# Nanobody mutations against a Chlamydomonas LSM domain protein

A methionine, with its flexible, nonpolar side chain, sits on a strand in the middle of this site. The target is an LSM domain-containing protein from Chlamydomonas, possibly just one domain of it, and the binder is a nanobody. Every structure and binding outcome here comes from computer prediction, not measurement.

Target sequence: MDSINAVKKLLYRHLKVTLTDGRTVYGDFLSVDVQGAIVIGNAHEEVLTSSGNVEKRNMGMVLVPKSFQKKVELQGTLEEKLRLAAAVS

Starting nanobody: QVQLQESGGGLVQAGGSLRLSCAASGSTSGINVMGWYRQAPGKQRELVAAIFRDGSAYYANSVKGRFTISRDNAANTVYLQMNSLKPEDTAVYYCNVLKRSEGELGKNYWGQGTQVTVSS

The predicted pose of the binder on its target:
């Protein structure tokens, strides 16, 4: 599975994961399994309060099943993203 | 419901070793990650080590080379071998499992904790 080896080069990178219910989880990429579930460490979510402010809620280690993942994005500088894209191609 | 029982904590001299065990019981199907956290007085709980179903492991930098995590999937038991212990390792150690739930975030289950005290 060439794609699994390429994805492992992203381990410990900071992720932004959008859930199918609209929530967003940020944290470090710790693991992915063959079913596509990911484990995120030092995770937090950002919640928009009724006053319009964004509040961080710490979540620790989080498992996101593939079925709950709407979008998964690497967080980093443009240079870091380009270097990683070249490495997985 | 998953119940977790830790054992193996105690008092040990610096440089010594301890082995923690944690057995999971109840609805254990779907357990994906087993691991250990620790919390020292006045500090936040921190991830020490985790082991995934494929046997791969994560270690905090502060314990790499000294601690080894392992699991017995048939027994639903996770172990933490702690060698070369330092006073800074003194904390309550908590067993944690992360169980898969489709269509939602996985469920965390926690043990009650076992005290590890390392004297200088």
């Amino acid at each position: 599975m060439d794609s699994i080896n390429a994805v492992k080069k992203l381990l410990y990178r900071h992720l932004k994961v959008t859930l199918t219910d609209g929530r967003t989880v940020y944290g470090d990429f710790l693991s992915v399994d063959v079913q596509g579930a990911i484990v995120i460490g030092n995770a937090h979510e950002e919640v928009l309060t009724s006053s319009g402010n964004v509040e961080k809620r710490n979540m620790g280690m989080v498992l996101v099943p593939k079925s709950f993942q709407k979008k998964v994005e690497l967080q980093g500088t443009l240079e870091e993203k380009l270097r990683l894209a070249a490495a997985v191609s | 419901q998953v119940q977790l029982q830790e054992s193996g904590g105690g008092l040990v001299q610096a440089g010594g070793s301890l082995r923690l065990s944690c057995a999971a019981s109840g609805s254990t199907s779907g357990i994906n990650v087993m691991g250990w956290y620790r919390q020292a007085p006045g500090k936040q709980r921190e991830l020490v080590a985790a082991i995934f179903r494929d046997g791969s492991a994560y270690y905090a930098n502060s314990v790499k080379g000294r601690f080894t995590i392992s699991r017995d999937n048939a027994a639903n038991t996770v172990y933490l071998q702690m060698n070369s212990l330092k006073p800074e390792d003194t904390a309550v150690y908590y067993c944690n499992v992360l169980k898969r739930s489709e269509g939602e975030l996985g469920k965390n289950y926690w043990g009650q904790g076992t005290q590890v005290t390392v004297s200088s």

Numbering is sequential along each chain, without antibody conventions. The methionine is target Met61, followed by Val62, Leu63 and Val64. All mutations are in the nanobody, and each mutant is built on and compared with the working design, the best so far.

## Phe52Tyr/Gly106Asn

Phe52 in CDR2 rests on target Leu30, Ser31 and Val39, while Gly106 in CDR3 forms a backbone hydrogen bond with target Leu63. The mutant is far inferior by the score. No reliable pose emerges; either the added hydroxyl or a side chain replacing glycine may fit poorly.

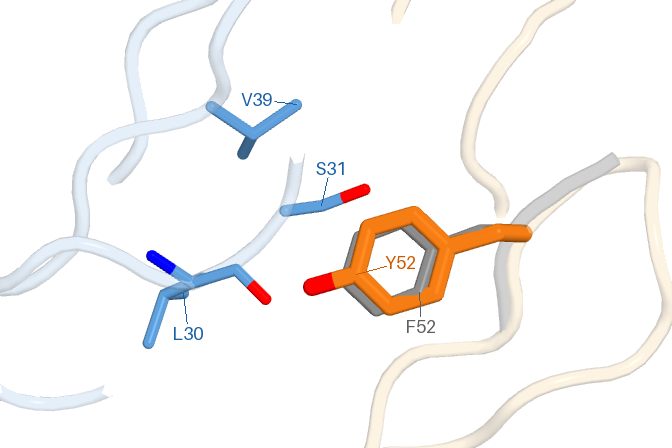
Phe52Tyr overlaid on the earlier pose near target Leu30, Ser31 and Val39, with the old side chain gray, the new orange and target residues blue. Only one of the repeated predictions is pictured each time, with dashes for its possible hydrogen bonds; some don't hold up in repeat predictions, and the text doesn't count them.

## Val33Tyr/Gly103Phe

Val33 in CDR1 contacts target Val39 and Met61, and the Gly103 backbone in CDR3 hydrogen-bonds to target Ser67. The pair is expected to hurt. Tyr33 keeps only Met61, and Phe103 loses the bond and merely grazes the target, suggesting that neither ring finds room to settle.

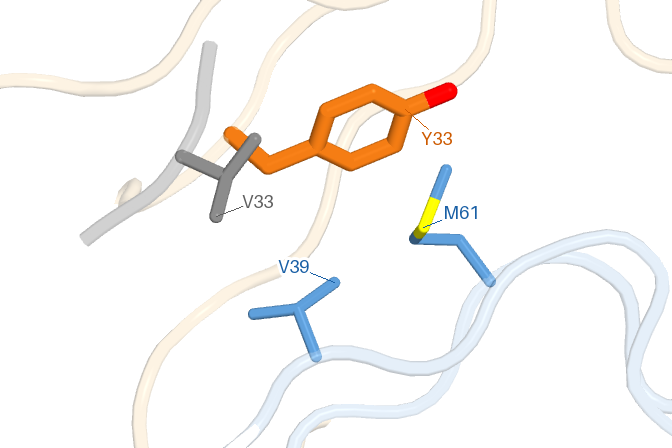
Val33Tyr with target Val39 and Met61.

## Leu98Val/Glu104Ile

In CDR3, Leu98 spans target Met61, Val62 and Leu63, while Glu104 brushes target Pro65 and Phe68. Predicted affinity is essentially unchanged, and the working design stays. Val98 reaches only Met61 and Ile104 remains peripheral, so the shorter side chain at 98 seems tolerable here.

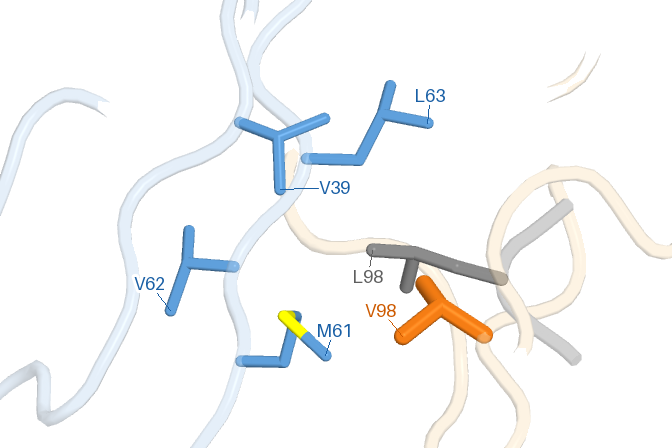
Leu98Val with target Val39, Met61, Val62 and Leu63.

## Leu98Val/Gly106Lys

Leu98, lying along target Met61 to Leu63, is shortened again, and Gly106, bonded to the target Leu63 backbone, becomes lysine. The calculation disfavors this mutant. Its pose is uncertain. Since Val98 was tolerated before, suspicion falls on lysine crowding the close approach of the backbones.

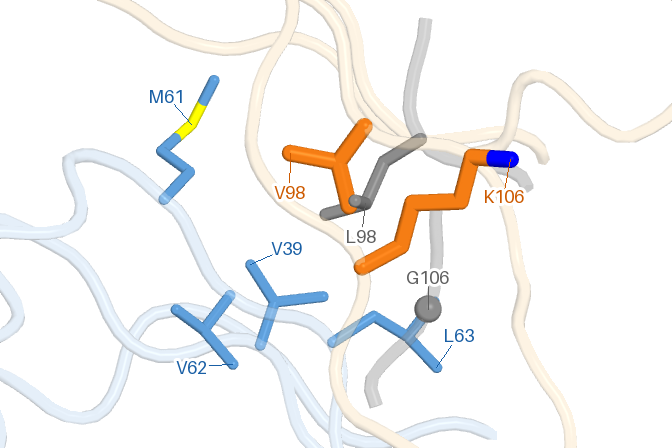
Leu98Val/Gly106Lys with target Val39, Met61, Val62 and Leu63.

## Tyr58Thr/Leu105Ser

Tyr58 in CDR2 leans on target Tyr12 and Leu30, and Leu105 in CDR3 nestles among target Leu19, Val62, Val64 and Phe68. The result is a large predicted loss. The model finds no convincing pose, plausibly because small polar side chains leave both patches uncovered.

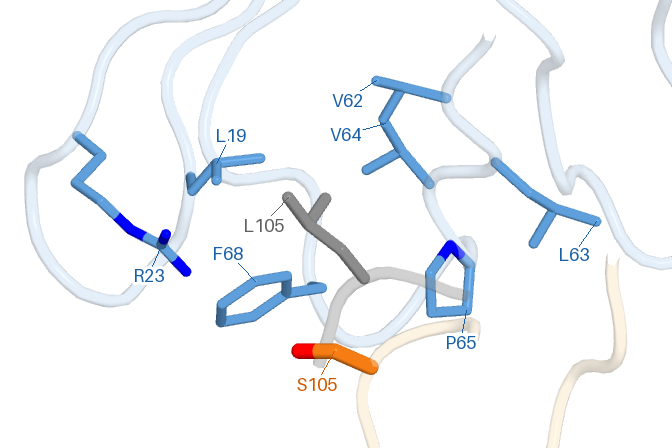
Leu105Ser overlaid on the earlier pose, with target Leu19, Val62, Val64 and Phe68 among the residues drawn.

## Phe52Asn/Tyr58Phe

These two CDR2 rings share target Leu30, with Phe52 also covering target Ser31 and Val39 and Tyr58 touching target Tyr12. Predicted affinity is lower. There is no dependable pose to inspect, though polar asparagine beside a largely nonpolar patch is the likelier cause.

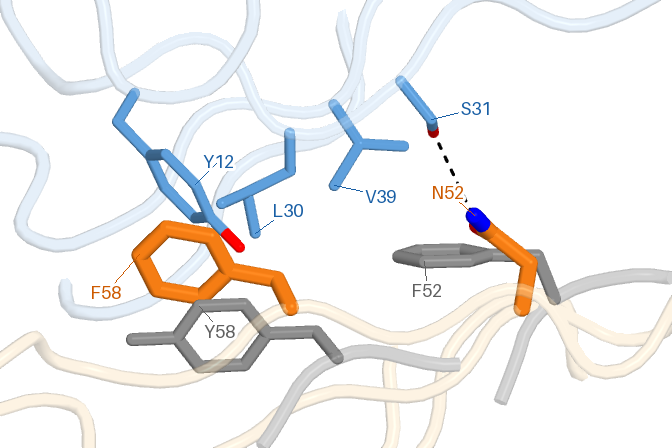
Phe52Asn/Tyr58Phe with target Tyr12, Leu30, Ser31 and Val39.

## Leu98Asn/Gly103Met

Leu98 covers target Met61 to Leu63, and Gly103 bonds through its backbone to target Ser67. These mutations are expected to hurt badly. The binder cannot be placed with confidence. An amide may suit the greasy strand poorly, and the loop may need its glycine.

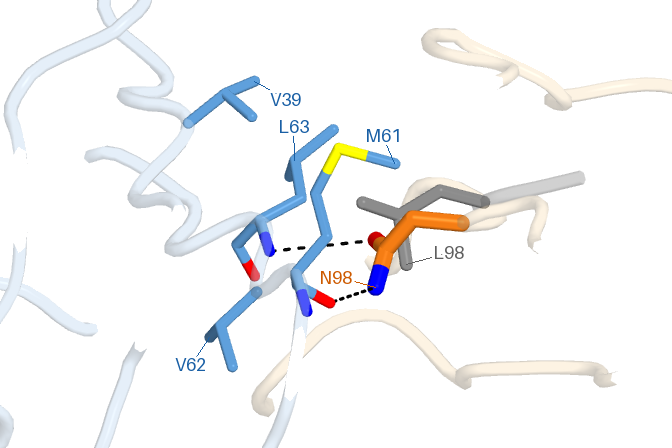
Leu98Asn with target Val39, Met61, Val62 and Leu63.

## Tyr58Phe/Glu104Ser

Tyr58 contacts target Tyr12 and Leu30, whereas Glu104 only skims target Pro65 and Phe68. This mutant is superior by the score and becomes the working design.

Phe58 keeps both contacts, and Ser104 stays marginal. In the framework, Tyr37 gains hydrogen bonds to the backbone of target Asn42 and Gly60, and Gln44 gains one to target Lys56. Gly106 loses its bond to target Leu63. Shedding polar groups near nonpolar surfaces may help, but neither mutation can be credited alone.

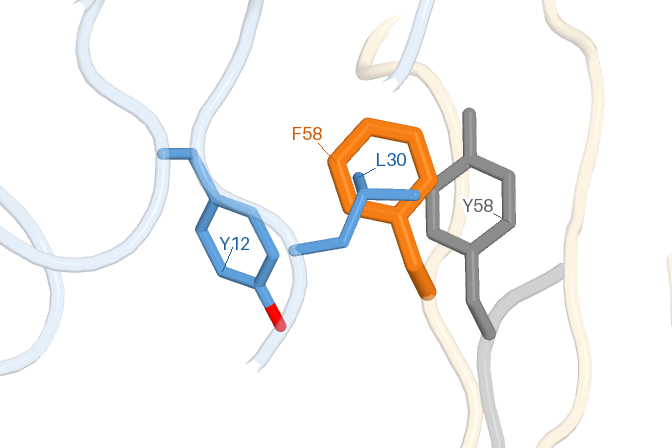
Tyr58Phe with target Tyr12 and Leu30.

## Phe52His/Ser104Leu

Phe52 sits against target Leu30, Ser31 and Val39, and Ser104 lightly touches target Leu63, Pro65 and Phe68. A predicted loss follows. Leu104 packs against Phe68, but His52 retains only a faint touch on Ser31, probably being too polar for this patch.

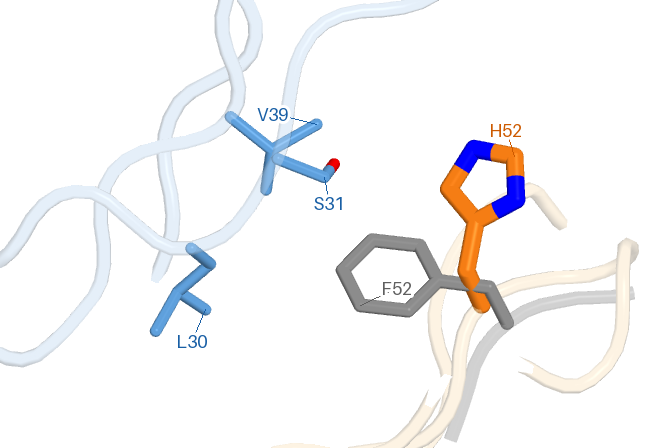
Phe52His with target Leu30, Ser31 and Val39.

## Ala50Gly/Phe52Trp

In CDR2, Ala50 grazes target Met61 and Phe52 covers target Leu30, Ser31 and Val39. The pair is disfavored by the calculation.

Gly50 makes no steady contact. Trp52 hydrogen-bonds to target Ser31 and spreads onto target Val32, Asp33 and Ala37, but the pose shifts. Binder Val33 leaves target Met61 and binder Tyr37 loses both hydrogen bonds, so the larger ring may gain its contacts at their expense.

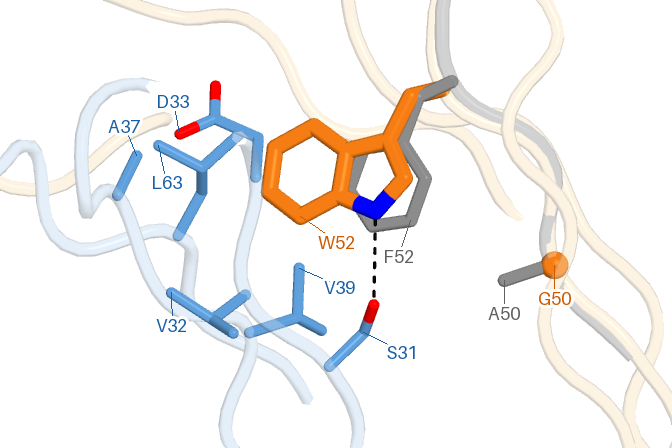
Phe52Trp/Ala50Gly, with the old binder overlaid on the new pose, near target Ser31, Val32, Asp33, Ala37, Val39 and Leu63.

## Val33Leu/Asn96Val

Val33 packs against target Met61, which Asn96 in CDR3 only just reaches. Predicted affinity is much lower. Both new side chains contact Met61, while the backbone bond to target Leu63 passes from binder Leu105 to Gly106. Crowding may displace CDR3, but the contacts do not explain so large a drop.

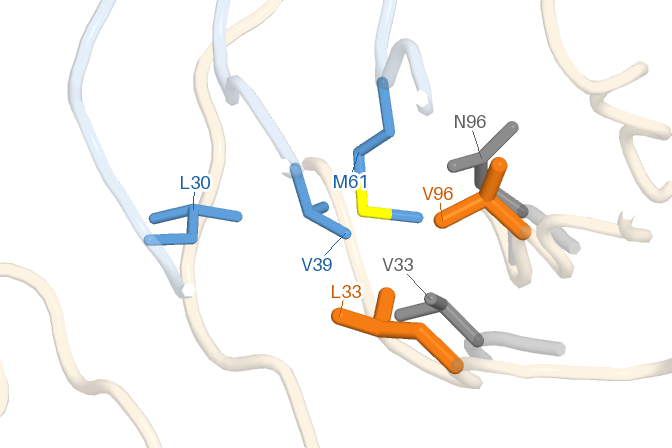
Val33Leu/Asn96Val with target Leu30, Val39 and Met61.

## Phe52Met/Arg100Trp

Phe52 lies over target Leu30, Ser31 and Val39, and Arg100 in CDR3 now rests on target Leu63. The mutations are expected to help, and both are carried forward. Met52 packs only on Ser31, while Trp100 covers Leu63 and adds target Pro65. The broad indole plausibly suits that nonpolar surface, although its effect is not isolated.

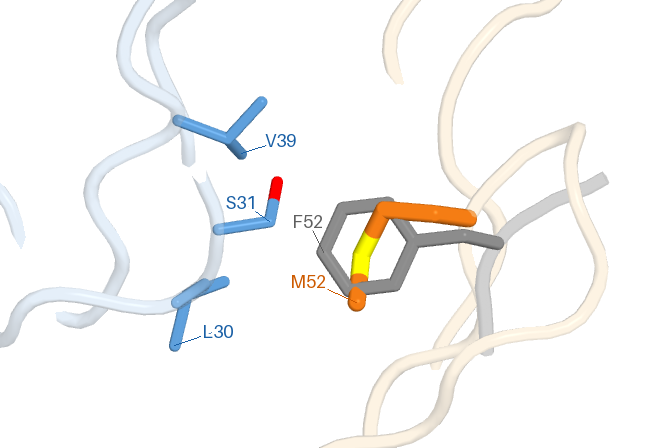
Phe52Met with target Leu30, Ser31 and Val39.

## Val33Ile/Met52His

Val33 touches target Val39 and Met61, and Met52 touches target Ser31. By the score, this mutant is inferior. Ile33 preserves both contacts, but His52 again hardly reaches Ser31. Histidine seems the weak point, and new contacts from binder Phe58 and Lys64 to target Tyr12 do not compensate.

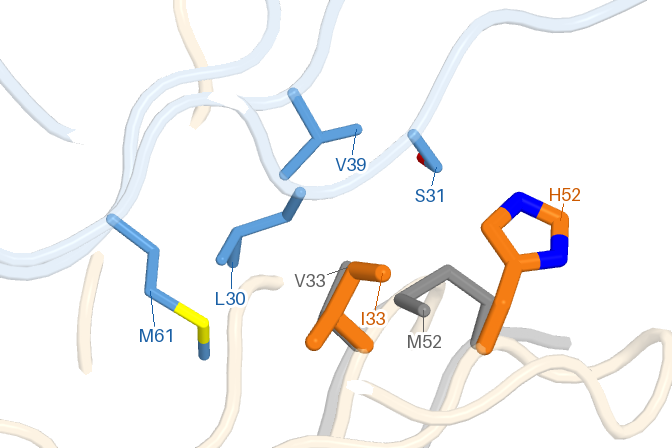
Val33Ile/Met52His with target Leu30, Ser31, Val39 and Met61.

## Leu98Met/Leu105Trp

Leu98 runs along target Met61 to Leu63. Leu105 sits among target Leu19, Val62, Val64 and Phe68, its backbone bonded to target Leu63. The calculation strongly disfavors the pair. Met98 loses Val62. Trp105 keeps the backbone bond but trades Val64 and Phe68 for target Arg23, Val25 and Met59, apparently too bulky for leucine's pocket.

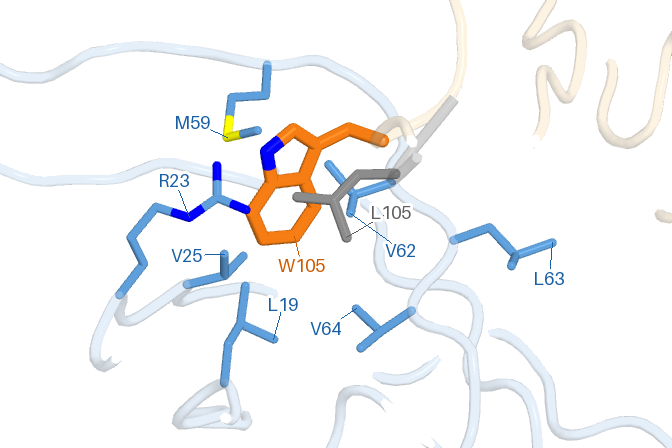
Leu105Trp with target Leu19, Arg23, Val25, Met59, Val62, Leu63 and Val64.

## Trp100Leu/Leu105Trp

Trp100 covers target Leu63 and Pro65, and Leu105 occupies the pocket between target Leu19, Val62, Val64 and Phe68. The predicted loss is large. Leu100 gives up Pro65, and Trp105 again abandons Val64 and Phe68, reaching target Arg23, Val25 and Glu45. The repetition supports a size limit at 105.

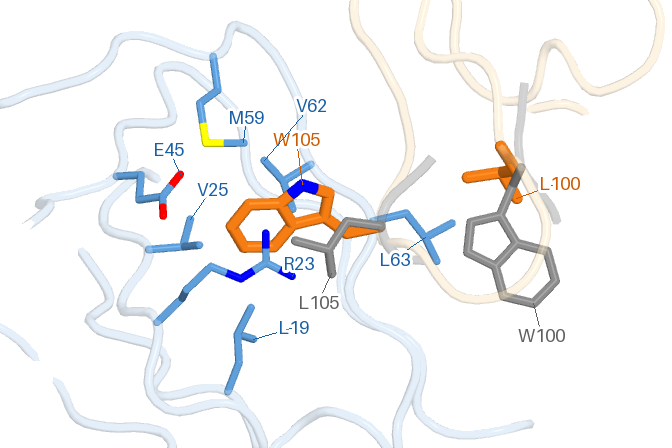
Trp100Leu/Leu105Trp with target Leu19, Arg23, Val25, Glu45, Met59, Val62 and Leu63.

## Val33Glu/Asn96Asp

Both Val33 and Asn96 now pack against target Met61, and Val33 also meets target Val39. Predicted affinity falls sharply. No trustworthy pose remains, probably because two carboxylates are costly to bury against methionine and valine.

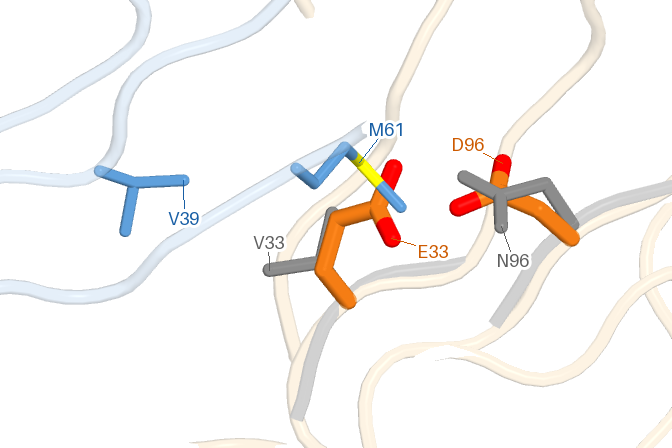
Val33Glu/Asn96Asp overlaid on the earlier pose beside target Val39 and Met61.

## Asn32Ser/Asn108Ala

Asn32 in CDR1 brushes target Leu63. Asn108 in CDR3 hydrogen-bonds to the backbone of target Met59 and Met61 and packs on target Gly60 and Met61. The mutant is markedly inferior by the score. Its pose is unresolved, and the likelier cause is that alanine cannot replace the amide's bonds to the strand.

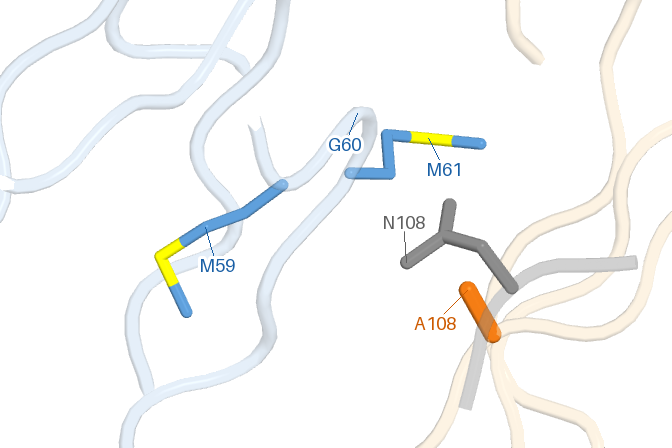
Asn108Ala with target Met59, Gly60 and Met61.

## Asn32Arg/Asn96Val

Asn32 has only slight contact with target Leu63, and Asn96 lies against target Met61. The result is a predicted gain, and both mutations are kept.

Arg32 forms a salt bridge with target Asp33 and packs on Leu63, while Val96 offers Met61 a nonpolar partner. Binder Asn108 loses its bond to target Met59, and it and binder Trp110 leave target Gly60. Arginine's charge and reach may drive the gain. Val96 also appeared in the large loss with Leu33, so its own contribution is uncertain.

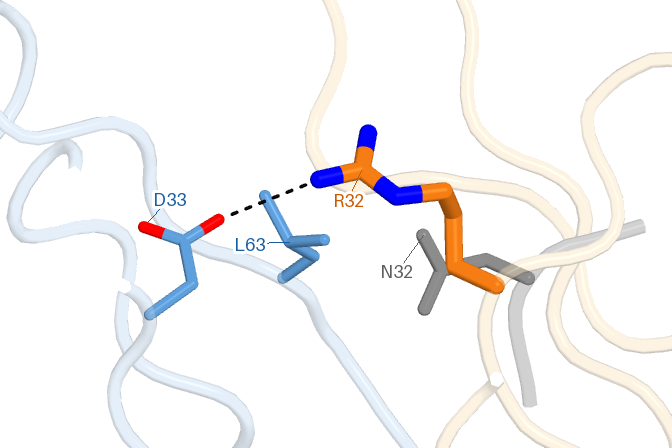
Asn32Arg with target Asp33 and Leu63.

## The final design

The best design overall carries Asn32Arg/Phe52Met/Tyr58Phe/Asn96Val/Arg100Trp/Glu104Ser. It is far superior to the start by the score, and its interface is predicted with confidence.

Final nanobody: QVQLQESGGGLVQAGGSLRLSCAASGSTSGIRVMGWYRQAPGKQRELVAAIMRDGSAFYANSVKGRFTISRDNAANTVYLQMNSLKPEDTAVYYCVVLKWSEGSLGKNYWGQGTQVTVSS

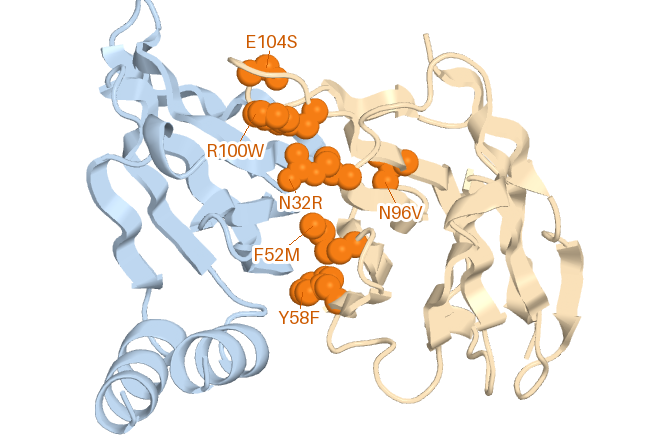
The final complex, with the target pale blue, the binder pale orange and side chains that differ from the start as orange spheres.

## What this target wants

The predictions favor nonpolar cover for the target strand from Met61 to Val64. Binder Val33, Tyr37, Val96 and Leu98 surround Met61, Trp100 covers target Leu63 and Pro65, and Leu105 fills the pocket bounded by target Leu19, Val62, Val64 and Phe68. Beside target Leu30 and Ser31, the favored combination is methionine at binder 52 and phenylalanine at 58.

The favored polar groups have specific partners. Binder Arg32 pairs with target Asp33, while Tyr37, Asn108 and the Leu105 backbone hydrogen-bond to the target's main chain.

Because mutations come in pairs, the cautions are inferences. The calculations argue against acids near target Met61, anything larger than valine at binder 33, polar or oversized side chains at 52, asparagine at 98, and serine or tryptophan at 105. They also favor keeping binder Gly103, Gly106 and Asn108.